Researcher: The target is a peptidase inhibitor family I36 protein.

Target sequence: MISKPTARLAATLLAIGTAMTTSAAAQAASCPSGQFCAWTDADFGGQRTNWSGDDHDWEDPIQDQDSSWANHGISGPGIKDHVQVYENPGLVGFGTVCLGPGQEITSNGWANDSGDSHTWKMEC

Starting binder: QNPNRSDEEIARIARNILDRGSPAEAQEVLDDARDMVENPLNYGGNPTEADAAFYAREARILERLKRERAAQ

Predicted structure:
């Protein structure tokens, strides 16, 4: 009784969980410098999509699945370094999240799973 | 993300912008596409050459459709 479920469950969970799990900070850091990233799960989990420019019609896996975001774009005077996500393709409708340079958003219940396009801009 | 989109797909996106967006939203897309072609280093993401070729096609198609609707 005691030797079977307790020892096996604890060892399995620790080994699998520790080896397979990375922190939210490590996942956010994986977003390349000079890019905007979005993930299909909160806390920078799931599948990541990344961009160097605008995308006016998001595709799978990220279309309507974005749950966390990171803006690692280059910043400086005169650079469009803020990223605005929109709820429809074509930059149409209301913006959902807008990320300033270096900003990372672990979750947003209002914006979750709704993004369909984005653009780089000077400010939010 | 998909610089290989066809002109027909771009036209569909452009029509959606013109049908559902404000004139200011449509002009912003056109201006951004042109600006990304001409000034890629002014963007935090540094659009690539493939991106620039795509944005040039997008700008051309959107401008044409925008002009055609204004003439009606």
């Amino acid at each position: 009784m005691i030797s079977k479920p307790t020892a096996r469950l604890a060892a399995t969970l620790l080994a699998i969980g520790t080896a397979m799990t990375t922190s939210a900070a490590a996942q956010a850091a994986s977003c390349p410098s000079g890019q905007f990233c979005a993930w299909t799960d909160a806390d920078f989990g799931g599948q990541r999509t990344n961009w160097s420019g605008d995308d006016h019609d998001w595709e799978d896996p990220i279309q309507d699945q974005d749950s966390s975001w990171a803006n690692h774009g280059i910043s400086g005077p005169g650079i469009k370094d803020h990223v605005q996500v929109y709820e429809n393709p074509g930059l149409v409708g209301f913006g959902t999240v807008c990320l300033g340079p270096g900003q990372e958003i672990t979750s947003n219940g209002w914006a979750n799973d709704s993004g369909d396009s984005h653009t780089w801009k000077m400010e939010c | 993300q998909n610089p290989n989109r066809s002109d027909e797909e771009i036209a569909r996106i452009a029509r959606n912008i013109l049908d559902r967006g404000s004139p200011a939203e449509a002009q912003e897309v056109l201006d951004d596409a042109r600006d990304m072609v001409e000034n890629p280093l002014n963007y935090g993401g540094n659009p690539t050459e493939a991106d620039a070729a795509f944005y040039a096609r997008e700008a051309r198609i959107l401008e044409r459709l925008k002009r055609e609707r204004a003439a009606q």

All structures and binding effects here are computed predictions, not measurements.

Consider p.Tyr55Asp in the binder's third helix, where tyrosine lies against target Asp54 and hydrogen-bonds to its backbone. Does it raise, lower or preserve binding?

Modeller: It lowers predicted binding sharply. No reliable bound arrangement emerges, perhaps because the new carboxylate repels target Asp54.

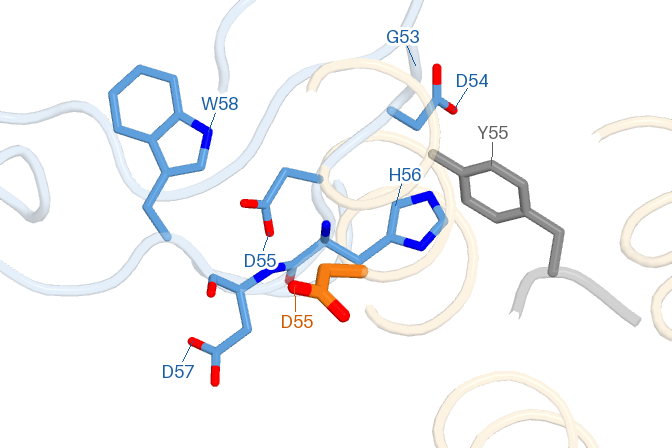
Replacement p.Tyr55Asp overlaid on the earlier pose near target Asp54 and His56, with the old side chain gray, the new orange and target residues blue. These views use one predicted model apiece and draw its polar contacts as dashes; some don't hold up in repeat predictions, and the text doesn't count them.

Researcher: Binder Asn2 hydrogen-bonds to target Glu59, Asp32 to target Thr119 while pairing with Lys80, and Gly45 grazes the surface. Do p.Asn2His, p.Asp32Phe and p.Gly45Met together impair binding?

Modeller: Yes, predicted binding is impaired. Phe32 meets target Asp54 and His56, and Met45 meets target Ser52, Gly53 and Trp120. This packing may not repay the lost polar bonds.

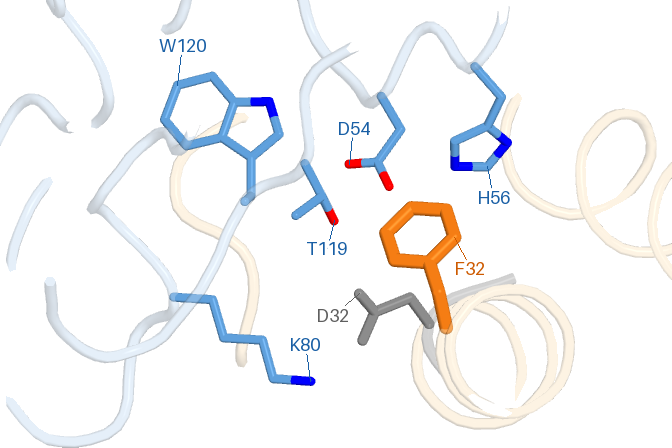
Replacement p.Asp32Phe near target Asp54, His56 and Lys80.

Researcher: Characterise the outcome of p.Glu25His in the second helix, where glutamate only brushes target Gly93.

Modeller: Greatly improved predicted binding, making this mutant the baseline. His25 hydrogen-bonds to the target backbone at Gly90 and Leu91 and rests against Leu91 and Val92. Its polar ring probably suits a loop offering both backbone partners and hydrophobic side chains.

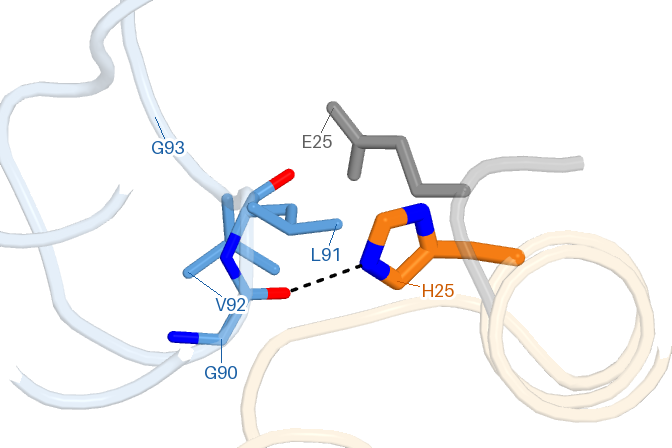
Replacement p.Glu25His near target Gly90, Leu91 and Val92.

Researcher: Third-helix Glu58 touches and hydrogen-bonds to target His56. What consequence does p.Glu58Ala have?

Modeller: Modelled binding becomes much weaker. Alanine keeps no stable target contact, though that alone may not explain so large a drop.

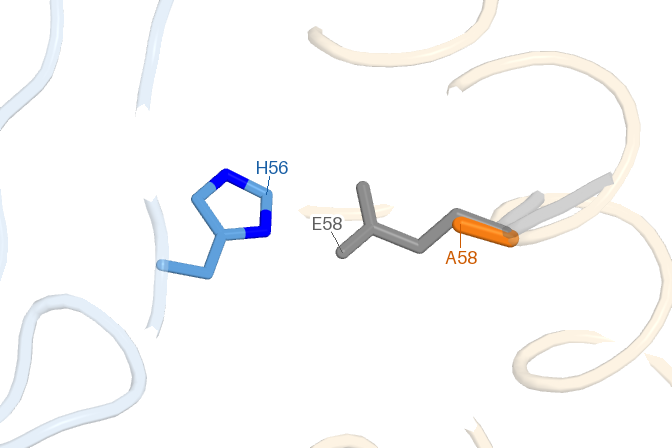
Replacement p.Glu58Ala near target His56.

Researcher: Consider p.Ile13His in the first helix, where isoleucine leans on target Asp57. Does binding rise, fall or hold?

Modeller: It is predicted to hold, so Ile13 stays. Histidine also reaches target His56 and Pro89, but binder Asn16 loses its hydrogen bond, possibly offsetting that.

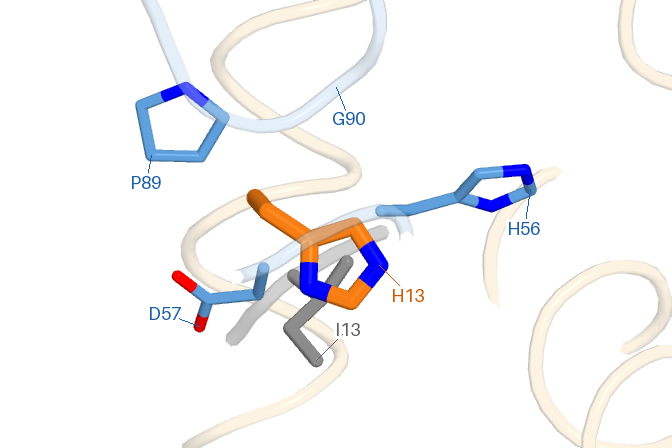
Replacement p.Ile13His near target His56, Asp57 and Pro89.

Researcher: First-helix Arg20 hydrogen-bonds to target Asn88 and touches Val92. Does p.Arg20Gln impair binding?

Modeller: No, computed binding is left about intact, and the baseline stands. Glutamine still touches target Val92, suggesting the hydrogen bond is dispensable.

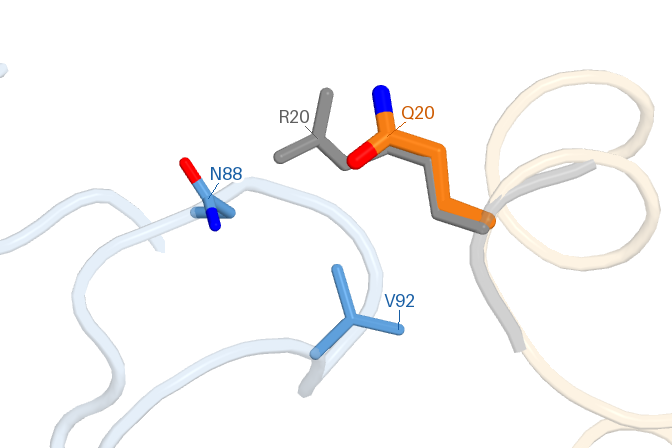
Replacement p.Arg20Gln near target Asn88 and Val92.

Researcher: Characterise p.Thr48Asn, at a loop position that skims target Ser52.

Modeller: Essentially unchanged predicted binding, so Thr48 stays. Asparagine finds no lasting partner, and there was probably little to lose.

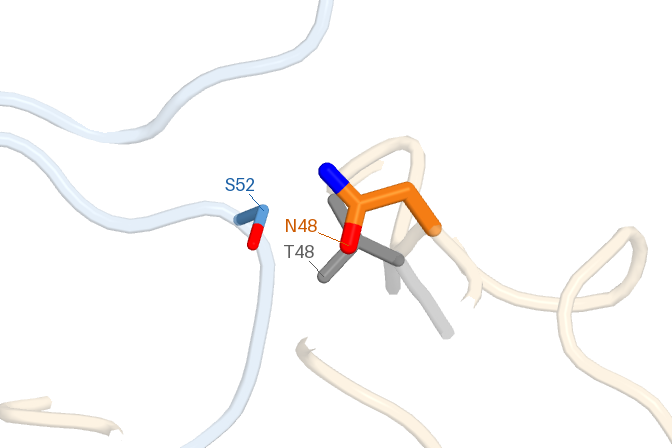
Replacement p.Thr48Asn near target Ser52.

Researcher: First-helix Asn16 hydrogen-bonds to the backbone of target Pro89. What does p.Asn16Tyr do?

Modeller: Predicted binding becomes stronger, and the replacement joins the baseline. Tyrosine lies across target Asn88, Pro89 and Val92, where covering nonpolar surface plausibly outweighs the old bond.

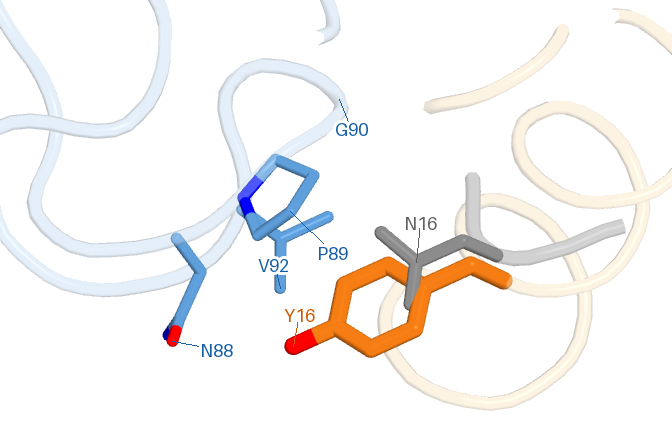
Replacement p.Asn16Tyr near target Asn88, Pro89 and Val92.

Researcher: Consider p.Ala33Ile, p.Ala52Leu and p.Tyr55Lys together. Neither helical alanine has a steady target partner, while Tyr55 bonds to the backbone of target Asp54. Is binding raised, lowered or preserved?

Modeller: Raised, in the prediction, and all three carry forward. Lys55 forms a salt bridge with target Asp54 and a hydrogen bond with His56. Ile33 also touches that histidine, while Leu52 makes no consistent contact. Charge pairing probably helps, but no replacement can be credited alone.

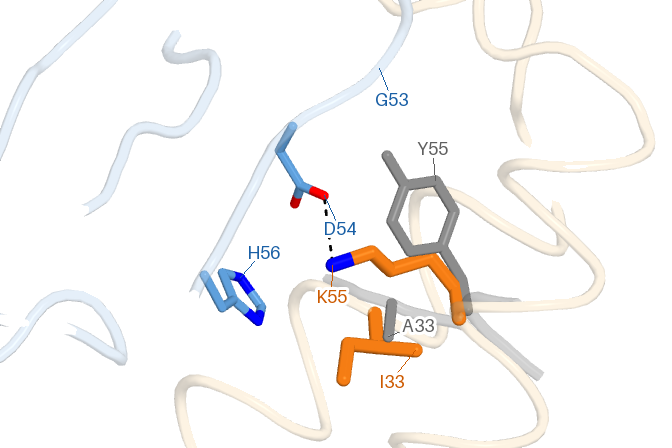
Replacements p.Tyr55Lys and p.Ala33Ile near target Asp54 and His56.

Researcher: Binder Gly21 grazes target Val92, Ile33 touches target His56, and Asp51 hydrogen-bonds to target Ser52. Do p.Gly21Asn, p.Ile33Gln and p.Asp51Thr together impair binding?

Modeller: Yes, modelled binding is impaired. Asn21 and Gln33 keep similar contacts, but Thr51 loses the hydrogen bond and binder His25 lets go of target Gly90 and Leu91. Either loss could contribute.

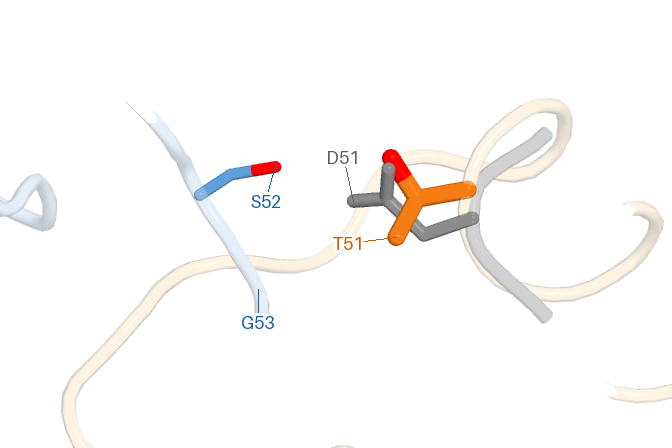
Replacement p.Asp51Thr near target Ser52 and Gly53.

Researcher: Characterise p.Asp35Gln with p.Gly44Tyr and p.Pro47Thr. Asp35 forms a salt bridge with target Lys80. In the binder's loop, Gly44 bonds backbone to backbone with target Ile74 and Lys80, and Pro47 brushes target Gly53.

Modeller: Impaired predicted binding. The salt bridge and those backbone bonds vanish, and all three new residues make only glancing contact. Tyrosine may disturb the loop's fit, though its effect is not isolated.

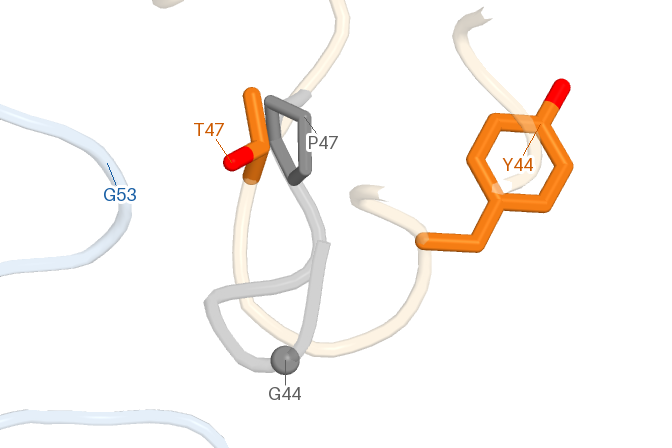
Replacements p.Gly44Tyr and p.Pro47Thr near target Gly53, with the old binder overlaid on the new pose.

Researcher: Loop residue Asn42 shares a backbone hydrogen bond with target Lys80. What consequence does p.Asn42Gly have?

Modeller: Practically none is predicted, so Asn42 stays. Glycine makes the same bond, which needs no side chain.

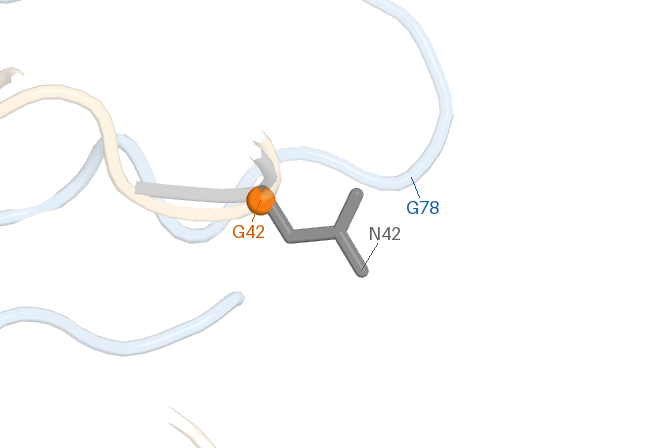
Replacement p.Asn42Gly near target Gly78.

Researcher: Consider p.Glu58Asn, at the glutamate bonded to target His56. Does it raise, lower or preserve binding?

Modeller: It roughly preserves predicted binding, and Glu58 stays. Asparagine loses the contact just as alanine does, so contacts here don't explain the difference. Possibly binder Lys55 and Ile33, which now engage that histidine, compensate.

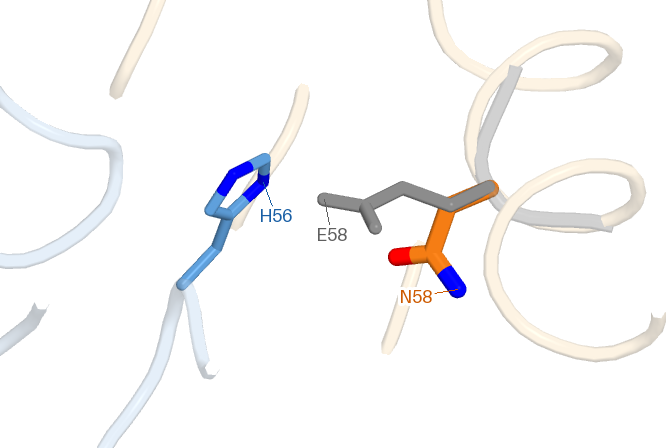
Replacement p.Glu58Asn near target His56.

Researcher: Second-helix Val29 lightly touches target His56 and Gly90. Does p.Val29Ile impair binding?

Modeller: No, expected binding is about the same, and Val29 stays. Isoleucine also grazes target Leu91, probably too lightly to matter.

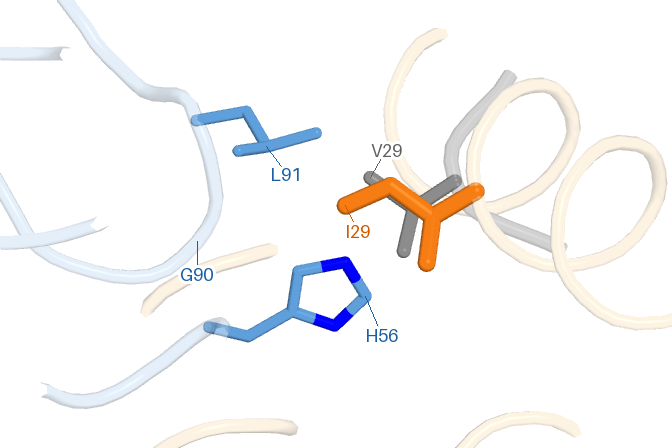
Replacement p.Val29Ile near target His56, Gly90 and Leu91.

Researcher: Characterise p.Gln1Met, where the terminal glutamine hydrogen-bonds to target Asp55 and the His56 backbone.

Modeller: Little change in predicted binding, so Gln1 stays. Methionine lies along target Gly53, Asp54 and Asp55 and makes a backbone bond with Asp54, apparently an even trade.

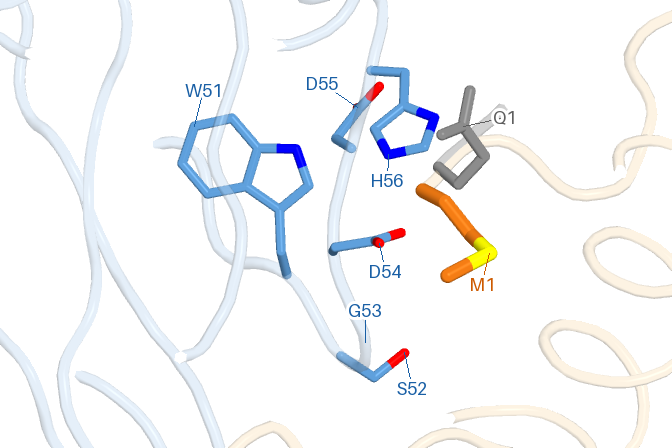
Replacement p.Gln1Met near target Gly53, Asp54 and Asp55.

Researcher: Binder Ile13 touches target Asp57, Gly21 skims target Val92, and Asn42 bonds to target Lys80. What follows from combining p.Ile13Arg, p.Gly21Tyr and p.Asn42His?

Modeller: Computed binding becomes much weaker. Yet Arg13 pairs with target Asp57, Tyr21 meets target Val92, and His42 keeps the backbone bond. Binder Asn2 and Tyr16 lose hydrogen bonds, but the contacts don't clearly explain the size of the drop.

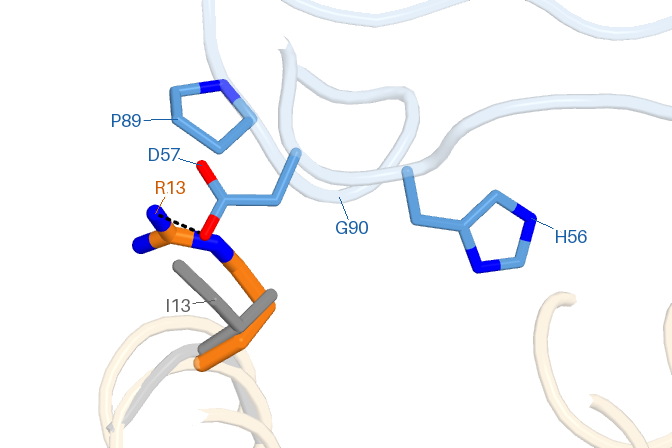
Replacement p.Ile13Arg near target Asp57 and Pro89.

Researcher: Consider p.Asn42Asp, p.Gly44Tyr and p.Thr48Asn. Asn42 and Gly44 hold the target backbone at Lys80, Gly44 also at Ile74, and Thr48 brushes target Ser52. Does binding rise, fall or hold?

Modeller: It falls steeply in the prediction. Asp42 keeps its bond and Asn48 has no regular partner. Tyr44 spreads over target His72, Gly73, Trp120 and their neighbours but loses the Ile74 bond, while binder Asn2 releases target Glu59. Accommodating the ring may strain the loop, though the other replacements could contribute.

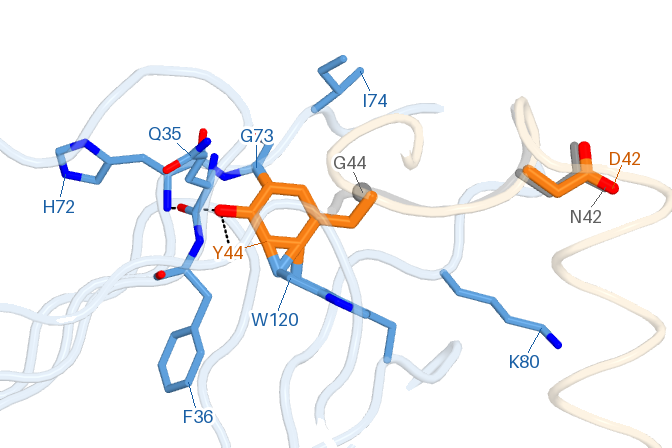
Replacements p.Gly44Tyr and p.Asn42Asp near target His72, Ile74, Lys80 and Trp120.

Researcher: Binder Asp35 pairs with target Lys80, Gly44 bonds to target Ile74 and Lys80, and Asn46 grazes target Gly34, Ser52 and Gly53. Do p.Asp35Gln, p.Gly44Tyr and p.Asn46Tyr together impair binding?

Modeller: Yes, predicted binding is impaired. Gln35 hydrogen-bonds to target Lys80 and Tyr46 touches target Ile74. Tyr44 sits against target Ser52, Gly53 and Trp120 without glycine's backbone bonds, again suggesting a poorer loop fit.

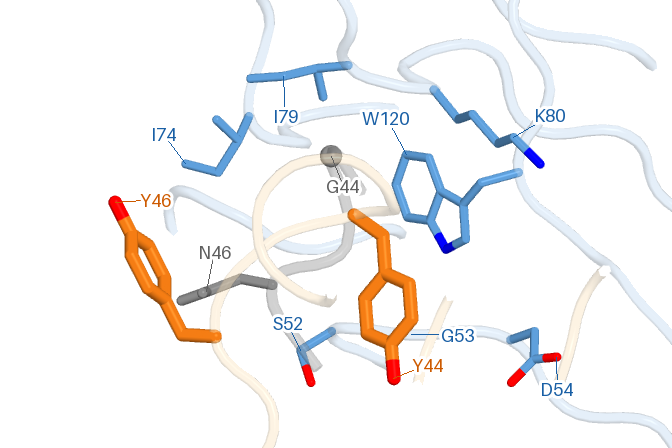
Replacements p.Gly44Tyr and p.Asn46Tyr near target Ser52, Ile74 and Trp120.

Researcher: Which design ranks best overall?

Modeller: The mutant carrying p.Asn16Tyr, p.Glu25His, p.Ala33Ile, p.Ala52Leu and p.Tyr55Lys. It is predicted to bind far better than the start, with a confidently modelled interface.

Its sequence: QNPNRSDEEIARIARYILDRGSPAHAQEVLDDIRDMVENPLNYGGNPTEADLAFKAREARILERLKRERAAQ

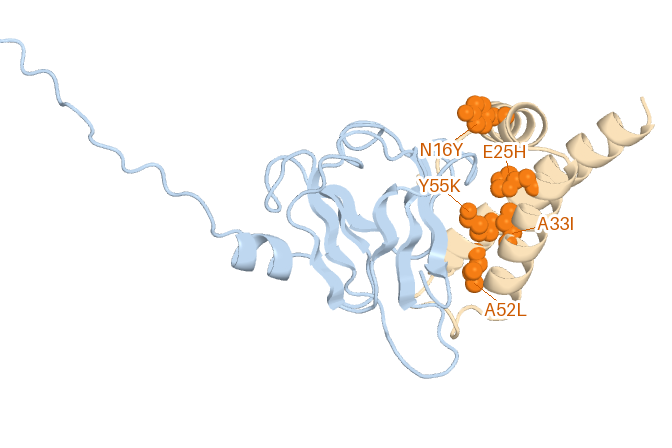
The whole final complex, with the target pale blue, the binder pale orange and side chains that differ from the start as orange spheres.

Researcher: What does this target want from a binder?

Modeller: The predictions favor rings that both pack and hydrogen-bond along the target's Asn88 to Val92 loop. Binder His25 has the strongest support, followed by Tyr16. Near target Asp54 and His56, they favor positive Lys55 and hydrophobic Ile33, supported only as a group with Leu52.

The best model also keeps binder Arg5 paired with target Asp57 and Glu59, Asp35 with target Lys80, Asp51 with target Ser52, and Glu58 with target His56. Small Gly44 holds the target backbone at Ile74 and Lys80. Binder positions 1, 20, 29, 42 and 48 tolerate the single replacements tried, as do 13 with histidine and 58 with asparagine.

The predictions argue against aspartate at binder position 55 and alanine at 58. Every combination containing Tyr44 also fares worse, even when the ring adds extensive packing.